# Designing a minibinder for a TetR family regulator

The target is a TetR family transcriptional regulator from Actinomycetes.

Target sequence: MSSTTRDRILDALEGVLIERGPSAVTLESVAAAAGVSKGGLLYHFPSKGAMMTGLVRRLAERAEQEFAAARDSPEGVARFFLRTSVPGTVAEAELYWSVIAALRSKEGVPPEAAELIGRMFEQWSRLLHEELGDPVLAETIRLVGDGLYLSAIAGLPQPDPRLLERVLDRLTARADAARSSGGAGDGSEGAWA

Starting binder: SAEEALTSAFKFYRLLRENPDADEIEFGGRTYDLSEENRHRLFRFLRLLIIILIFEIISEFFS

In silico complex, binder last:
Amino acid sequence: MSSTTRDRILDALEGVLIERGPSAVTLESVAAAAGVSKGGLLYHFPSKGAMMTGLVRRLAERAEQEFAAARDSPEGVARFFLRTSVPGTVAEAELYWSVIAALRSKEGVPPEAAELIGRMFEQWSRLLHEELGDPVLAETIRLVGDGLYLSAIAGLPQPDPRLLERVLDRLTARADAARSSGGAGDGSEGAWA
Amino acid sequence: SAEEALTSAFKFYRLLRENPDADEIEFGGRTYDLSEENRHRLFRFLRLLIIILIFEIISEFFS
Repeated sequence: MSSTTRDRILDALEGVLIERGPSAVTLESVAAAAGVSKGGLLYHFPSKGAMMTGLVRRLAERAEQEFAAARDSPEGVARFFLRTSVPGTVAEAELYWSVIAALRSKEGVPPEAAELIGRMFEQWSRLLHEELGDPVLAETIRLVGDGLYLSAIAGLPQPDPRLLERVLDRLTARADAARSSGGAGDGSEGAWA
Repeated sequence: SAEEALTSAFKFYRLLRENPDADEIEFGGRTYDLSEENRHRLFRFLRLLIIILIFEIISEFFS
């Protein structure tokens, strides 16, 4: 079997969180759910906080599947990134709003979360730079995608949909040209009218 | 609450992960269309939310 003892413990932690809630999470309850001794659990996670942090790290590692999907996309990273940065449905936008409204009664994002989330956003920048080769174009696409995504999460007004489509069409056309030239694109080619 | 939000976010995340071929899913009284793009957006959002909520709860527990 491919599962590790560490992964079995984290799976059990997820189960306790889902079925009984965060207040039920103890070293004892997770060890019992995982079918391991408390000593066996402590070997992998010396505290409840370490166990919860381990779950967060596993979630962050699973984001690599999204980055891999973007790299393997037949249309390229830039198109994948831009398309997945725009909210797709009313239900999705309403989900974002309901959660953000609930969280706004609290002060700020915890620093550890902000650092980890920031690294995930930076990974998109690296993928764009690798694919496009043109650093100004890569940063332009990153800023547009990040802006659209963060604005949607923050509940800020979205641009006119038809104008946005034209913006994205121009950016993806530039990205396609850069990919076709082997990632050494020169944005000065015929760019001046 | 943060605890209730975390439980719900994890339920939705697990539901999406366990149903990779579904065209739609119902959660919290709403129906979500699950194109490949919509799945990636939902996963990205739920991961961010879960990370924030776990650290919020950890901070309260250890402060």

All structures and binding effects here are computed rather than measured, so treat them as plausible estimates.

## Along the binder's second helix

Round 1: What does Arg17Tyr + Arg41Val + Arg44Ala + Ile52Arg do to the starting binder? The three arginines form salt bridges with target Glu14, Glu92 and Glu66, respectively, and binder Ile52 rests against target Ile117.

Result: Predicted binding is much weaker, and the starting design remains the incumbent, the best so far. The variant cannot be placed reliably on the target. Removing salt bridges while putting a charge at a nonpolar contact is probably costly, but no single replacement can be blamed.

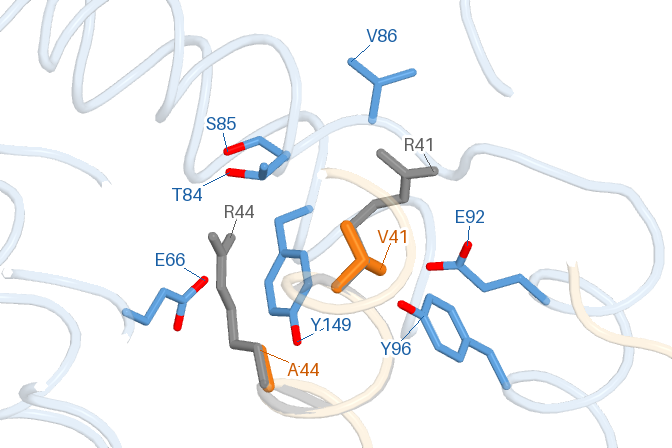
Arg41Val + Arg44Ala, overlaid on the earlier pose near target Glu66, Thr84 and Glu92, with old side chains gray, new ones orange and target residues blue. Here and below, any dashes link polar atoms that lie close in one sampled model; the discussion ignores those that don't recur across predictions.

Round 2: How does Arg44Leu + Glu60Trp fare? Besides pairing with target Glu66, binder Arg44 hydrogen-bonds to target Thr84 and touches Trp124 and Tyr149. Binder Glu60 has no consistent partner.

Result: The pair underperforms badly in silico, and its position on the target is uncertain. Leucine cannot reproduce the polar bonds of arginine's side chain, a likely cause, though the tryptophan may contribute.

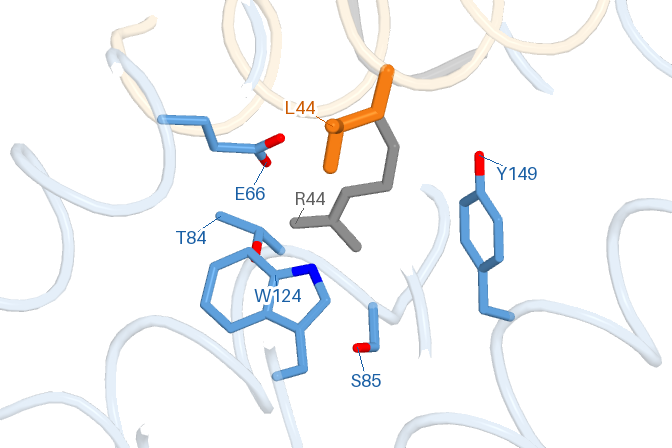
Arg44Leu, overlaid on the earlier pose, with target Glu66, Thr84, Trp124 and Tyr149.

Round 3: What comes of Leu6Ile + Phe55Tyr? Binder Leu6 touches target Pro22, while binder Phe55 lies against target Val56, Pro110, Glu112 and Ala113.

Result: Predicted binding is essentially unchanged, so the incumbent stays. Both new residues keep the same partners, and binder Glu56 gains contact with target Pro110. These sites seem to tolerate similar side chains.

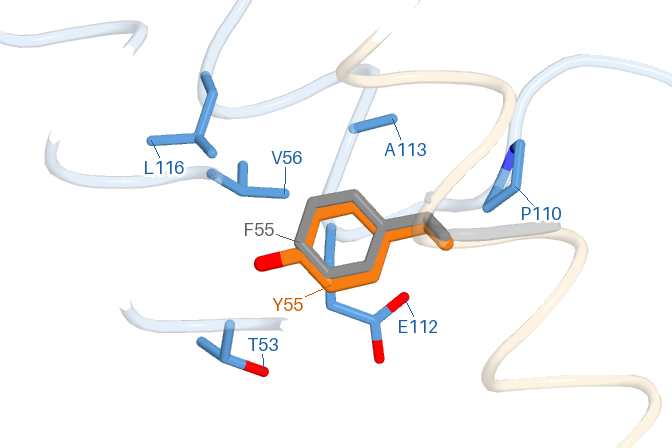
Phe55Tyr among target Val56, Pro110, Glu112 and Ala113.

Round 4: What happens with Phe61Tyr alone? This phenylalanine, at the end of the binder's second helix, leans on target Lys48.

Result: Predicted binding is stronger, and the variant becomes the incumbent. The tyrosine only grazes target Lys48, so its own contacts do not explain the gain. Farther away, target Glu66 gains a hydrogen bond with binder His40 and loses its salt bridge with binder Arg44.

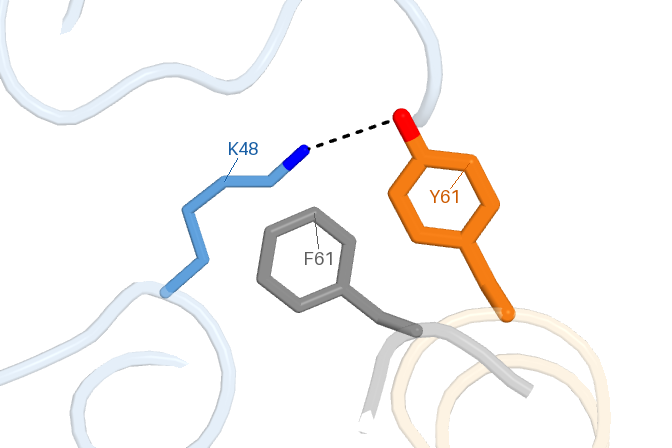
Phe61Tyr beside target Lys48.

Round 5: What is the effect of Phe12Thr + Arg44Tyr? Binder Phe12, in the first helix, touches target Leu95. Binder Arg44 now lies against target Glu66 and Trp124 and hydrogen-bonds to target Thr84, Ser85 and the Phe81 backbone.

Result: Predicted binding weakens sharply, with no dependable placement of the binder. Like alanine and leucine, tyrosine probably cannot supply arginine's network of bonds, although each was tried alongside other replacements.

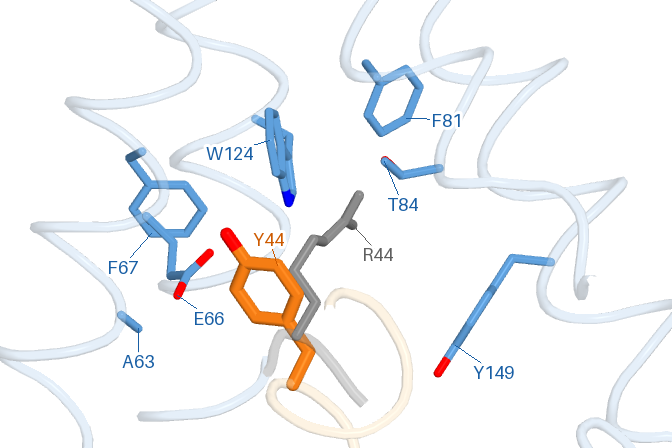
Arg44Tyr with target Glu66, Phe81, Thr84, Trp124 and Tyr149.

## The binder's second strand and the helical core

Round 6: Where does Asp33Arg + Leu49Lys lead? Binder Asp33, on the second strand, makes no lasting contact with the target. Binder Leu49, midway along the second helix, nestles against target Tyr96, Val99 and Ile153.

Result: This design underperforms the incumbent in silico. Binder Arg33 finds no steady partner, and the lysine trades leucine's packing for a hydrogen bond to target Ser98. That bond probably cannot repay the loss of nonpolar contact.

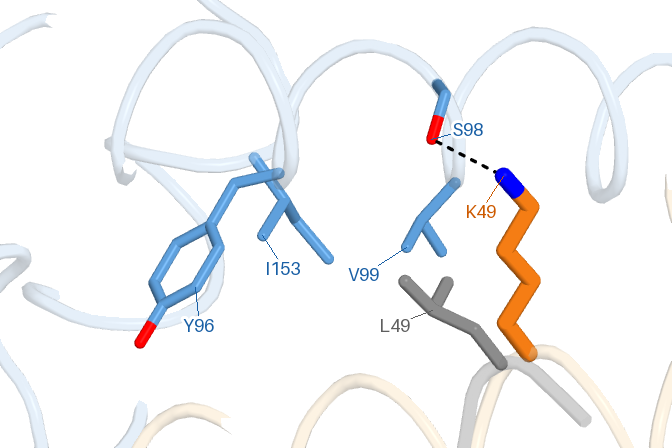
Leu49Lys with target Tyr96, Ser98, Val99 and Ile153.

Round 7: How about Glu3Asp + Tyr32Ala? Binder Glu3, early in the first helix, touches target Pro22, and Tyr32 on the binder's strand covers target Ala91 and Glu92.

Result: Predicted binding is weaker. The aspartate still reaches target Pro22, but the alanine has no regular contact. Losing the aromatic ring is the likelier cause, though the two effects are not separated.

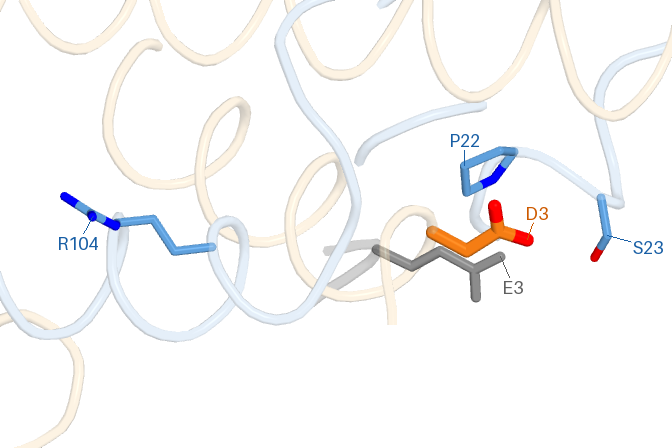
Glu3Asp near target Pro22, Ser23 and Arg104.

Round 8: What follows from Ala2Met + Phe43Arg + Arg47Ile + Leu48Ile? Binder Ala2 and Phe43 only brush the target. Binder Arg47 lies along target Leu59, Arg62 and Ala63 and pairs with Glu66, while binder Leu48 touches target Ile117, Tyr149 and Ile153.

Result: The variant outperforms the incumbent in silico, and all four replacements carry forward. Binder Arg43 takes over the salt bridge to target Glu66, and binder Ile47 keeps the packing against target Leu59, Arg62 and Ala63. Binder Ile48 retains target Ile117 and Tyr149, and the methionine stays peripheral. Dividing charge pairing and nonpolar packing between two positions may suit this surface, but no replacement earns the credit alone.

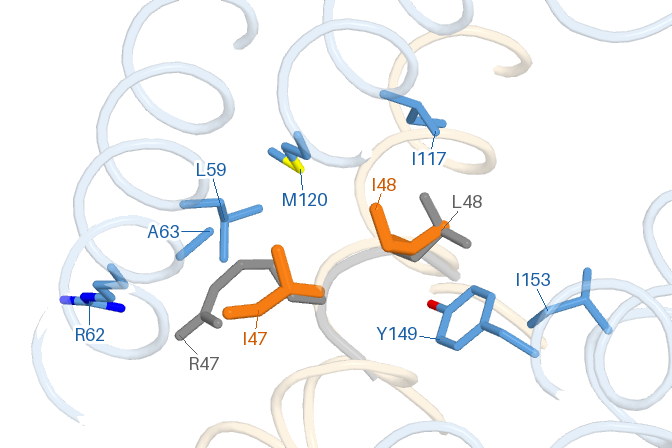
Arg47Ile + Leu48Ile with target Leu59, Arg62, Ala63, Ile117 and Tyr149.

Round 9: How does Ile47Leu + Leu49Tyr compare? Binder Ile47 meets target Leu59, Arg62 and Ala63, and binder Leu49 meets target Tyr96, Val99, Ile100 and Ile153.

Result: Predicted binding is far weaker. Binder Leu47 now touches target Leu59 and Met120, while the tyrosine keeps only target Val99. Taken with the earlier lysine, this suggests that position 49 prefers a compact nonpolar side chain, though the shift at 47 may also matter.

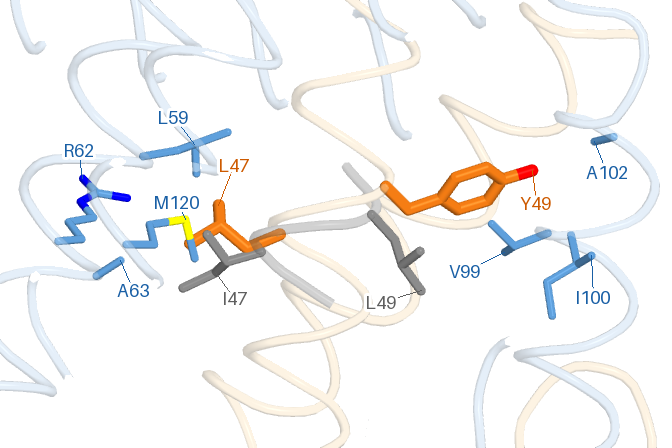
Ile47Leu + Leu49Tyr with target Leu59, Val99, Ile100 and Met120.

## The binder's first helix and the nonpolar core

Round 10: What does Tyr13His change? This tyrosine in the binder's first helix rests on target Leu59 and Arg62.

Result: The replacement underperforms in silico. Histidine makes only glancing contact with target Leu59, so its smaller, more polar ring probably covers this patch less well.

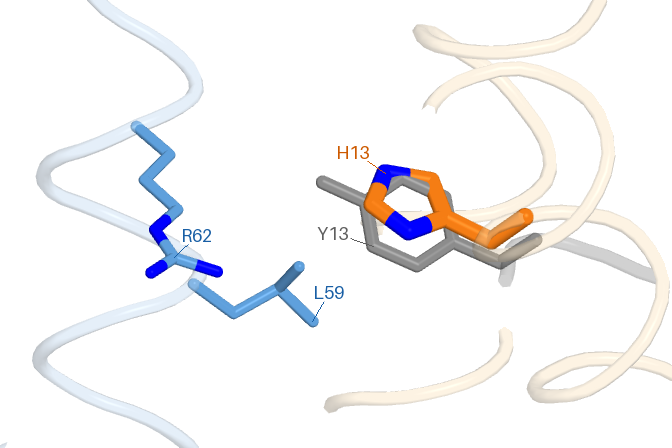
Tyr13His beside target Leu59 and Arg62.

Round 11: And Phe45Glu? Binder Phe45, on the second helix, is surrounded by target Ser85, Val86, Pro87, Tyr96, Tyr149, Ala152 and Ile153.

Result: This single replacement makes predicted binding much weaker. Glutamate still touches target Tyr96 and Tyr149, but loses the other packing and sits near target Glu92. An underfilled, largely nonpolar pocket and repulsion between negative charges are the likely reasons.

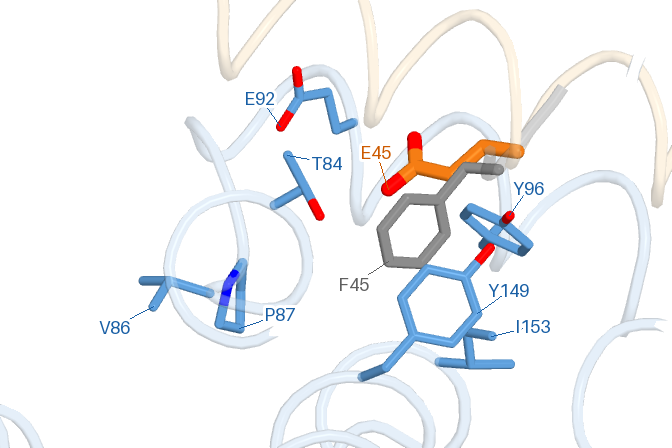
Phe45Glu among target Pro87, Glu92, Tyr96, Tyr149 and Ile153.

Round 12: What does Phe10Met + Arg30His bring? Binder Phe10 touches target Glu14, Ile18 and Leu55. Arg30, on the binder's second strand, touches target Ala91 and forms a salt bridge with Glu94.

Result: Stronger predicted binding makes this the new incumbent. The methionine keeps target Glu14 and Ile18 and exchanges Leu55 for Leu17, while the histidine keeps target Ala91 without the salt bridge. A flexible methionine may fit this patch better than a rigid ring, though the histidine could also contribute.

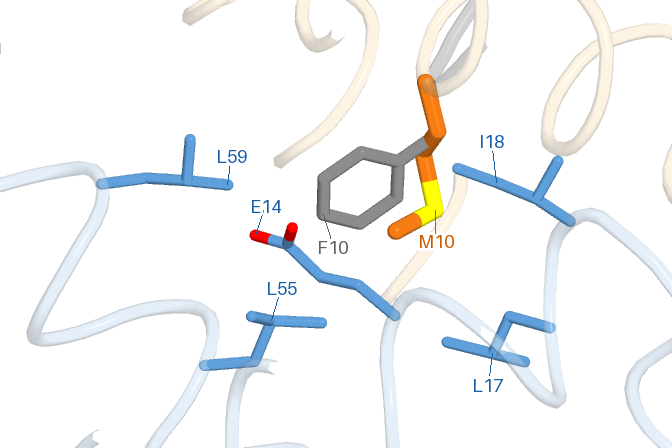
Phe10Met with target Glu14, Leu17, Ile18 and Leu55.

Round 13: How does Met10Phe + Ile48Lys turn out? Binder Met10 lies against target Glu14, Leu17 and Ile18, and binder Ile48 against target Ile117 and Tyr149.

Result: In silico, the pair underperforms. Phenylalanine returns to its earlier contacts. Lysine keeps isoleucine's partners and adds target Met120 and Phe121, but placing a charge among nonpolar groups probably carries a cost. Either replacement could account for the decline.

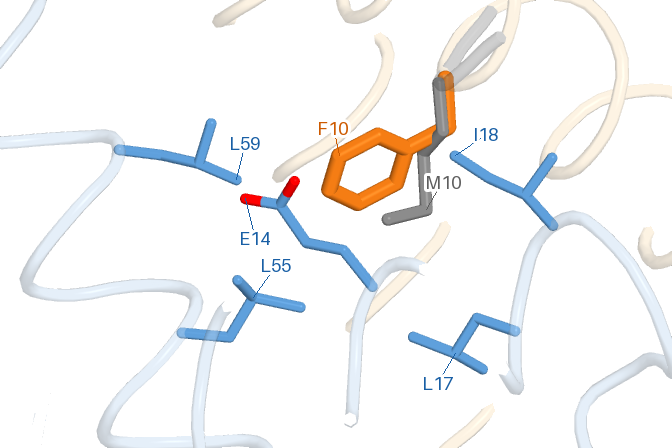
Met10Phe with target Glu14, Leu17, Ile18 and Leu55.

## The binder's second helix and adjoining loop

Round 14: What happens with Ile50Leu + Glu56Lys? Binder Ile50 touches target Leu59, and binder Glu56 touches target Leu103 and Pro110.

Result: Predicted binding is stronger, and both replacements join the incumbent. The new residues keep those contacts, and the lysine adds a salt bridge to target Glu107 and hydrogen bonds to target Ser105 and the Gly108 backbone. A positive charge appears to suit this target loop, although the leucine's share is unknown.

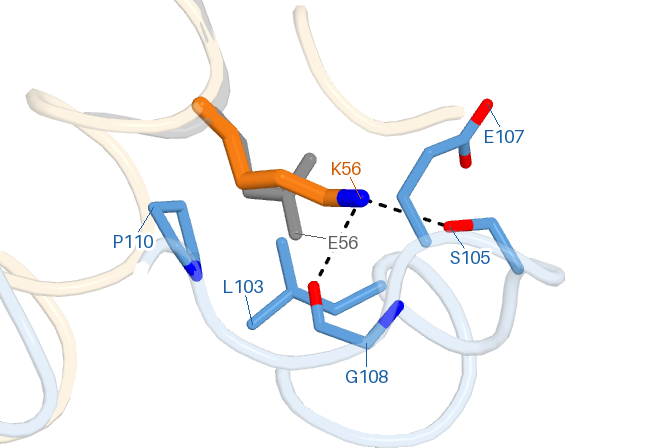
Glu56Lys with target Leu103, Ser105, Glu107, Gly108 and Pro110.

Round 15: What is the effect of Glu3Asp + Ile47Val? Both shorten a binder side chain, Glu3 beside target Pro22 and Ile47 against target Leu59, Arg62 and Ala63.

Result: The variant underperforms the incumbent in silico. Aspartate keeps target Pro22, while valine touches target Leu59 and Met120 but loses Arg62 and Ala63. That altered packing may be responsible, but Glu3Asp also appears in round 7 and cannot be cleared.

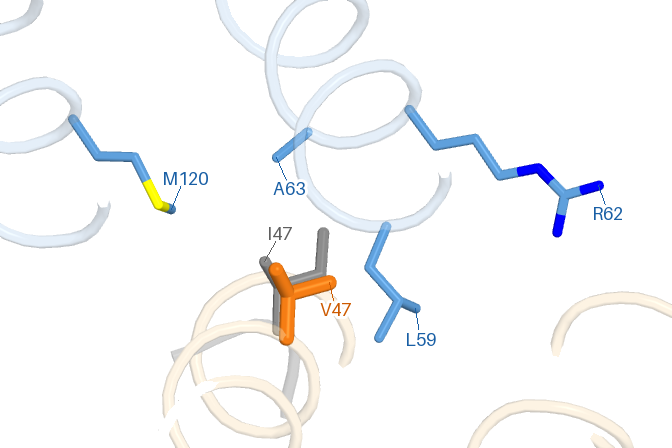
Ile47Val with target Leu59, Arg62, Ala63 and Met120.

Round 16: How does Ile47Leu + Phe62Arg fare? Binder Ile47 has the same partners as before, and Phe62, in the binder's terminal loop, rests on target Val25, Lys48 and Met52.

Result: Predicted binding is weaker, so the incumbent stands. Leucine keeps target Leu59 and Ala63 but loses Arg62, as in every variant that replaces binder Ile47. The new arginine gives up the ring's packing for a salt bridge with target Glu112. Either loss could explain the outcome.

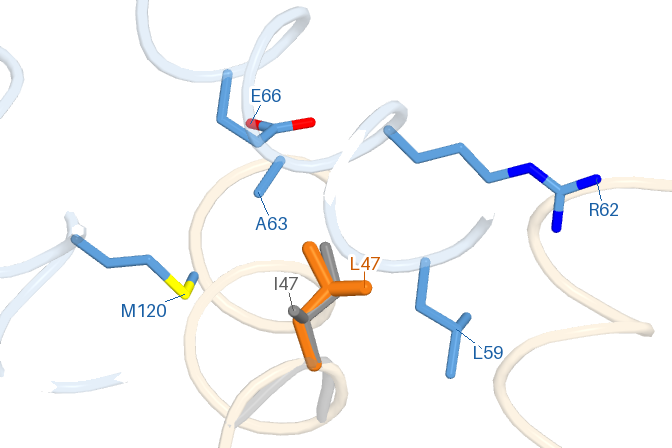
Ile47Leu with target Leu59, Arg62, Ala63 and Glu66.

## The whole interface

The best design comes from round 14, and its predicted binding is much stronger than the starting binder's. It carries Ala2Met + Phe10Met + Arg30His + Phe43Arg + Arg47Ile + Leu48Ile + Ile50Leu + Glu56Lys + Phe61Tyr.

Final binder: SMEEALTSAMKFYRLLRENPDADEIEFGGHTYDLSEENRHRLRRFLIILLIILIFKIISEYFS

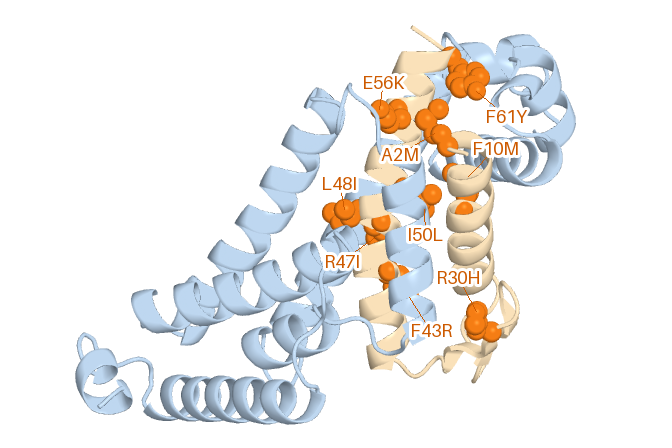
The final complex, with the target pale blue, the binder pale orange and side chains that differ from the start as orange spheres.

The predictions favor a nonpolar core on the binder's second helix. The clearest case is binder Phe45, whose ring sits among target Pro87, Tyr96, Tyr149 and Ile153. Combined replacements also point to aliphatic side chains nearby: binder Ile47 against target Leu59, Arg62 and Ala63, binder Ile48 against target Ile117, and binder Leu49 against target Tyr96 and Val99.

Around that core, the favored designs carry positive charges with polar partners. Binder Arg44 bonds to target Thr84 and Ser85, while binder Arg41, Arg43 and Lys56 pair with target Glu92, Glu66 and Glu107, respectively. Single replacements support tyrosine at binder positions 13 and 61, the latter for unclear reasons. Binder Met10 and Phe62 have more tentative support as nonpolar contacts.

The predictions argue against glutamate at binder position 45 and histidine at 13. With less certainty about individual causes, they also discourage replacing binder Arg44 or Ile47, trimming Tyr32 to alanine, putting tyrosine at 49, or introducing positive charge at 48, 49, 52 or 62. New polar bonds appear most useful when the existing nonpolar packing is preserved.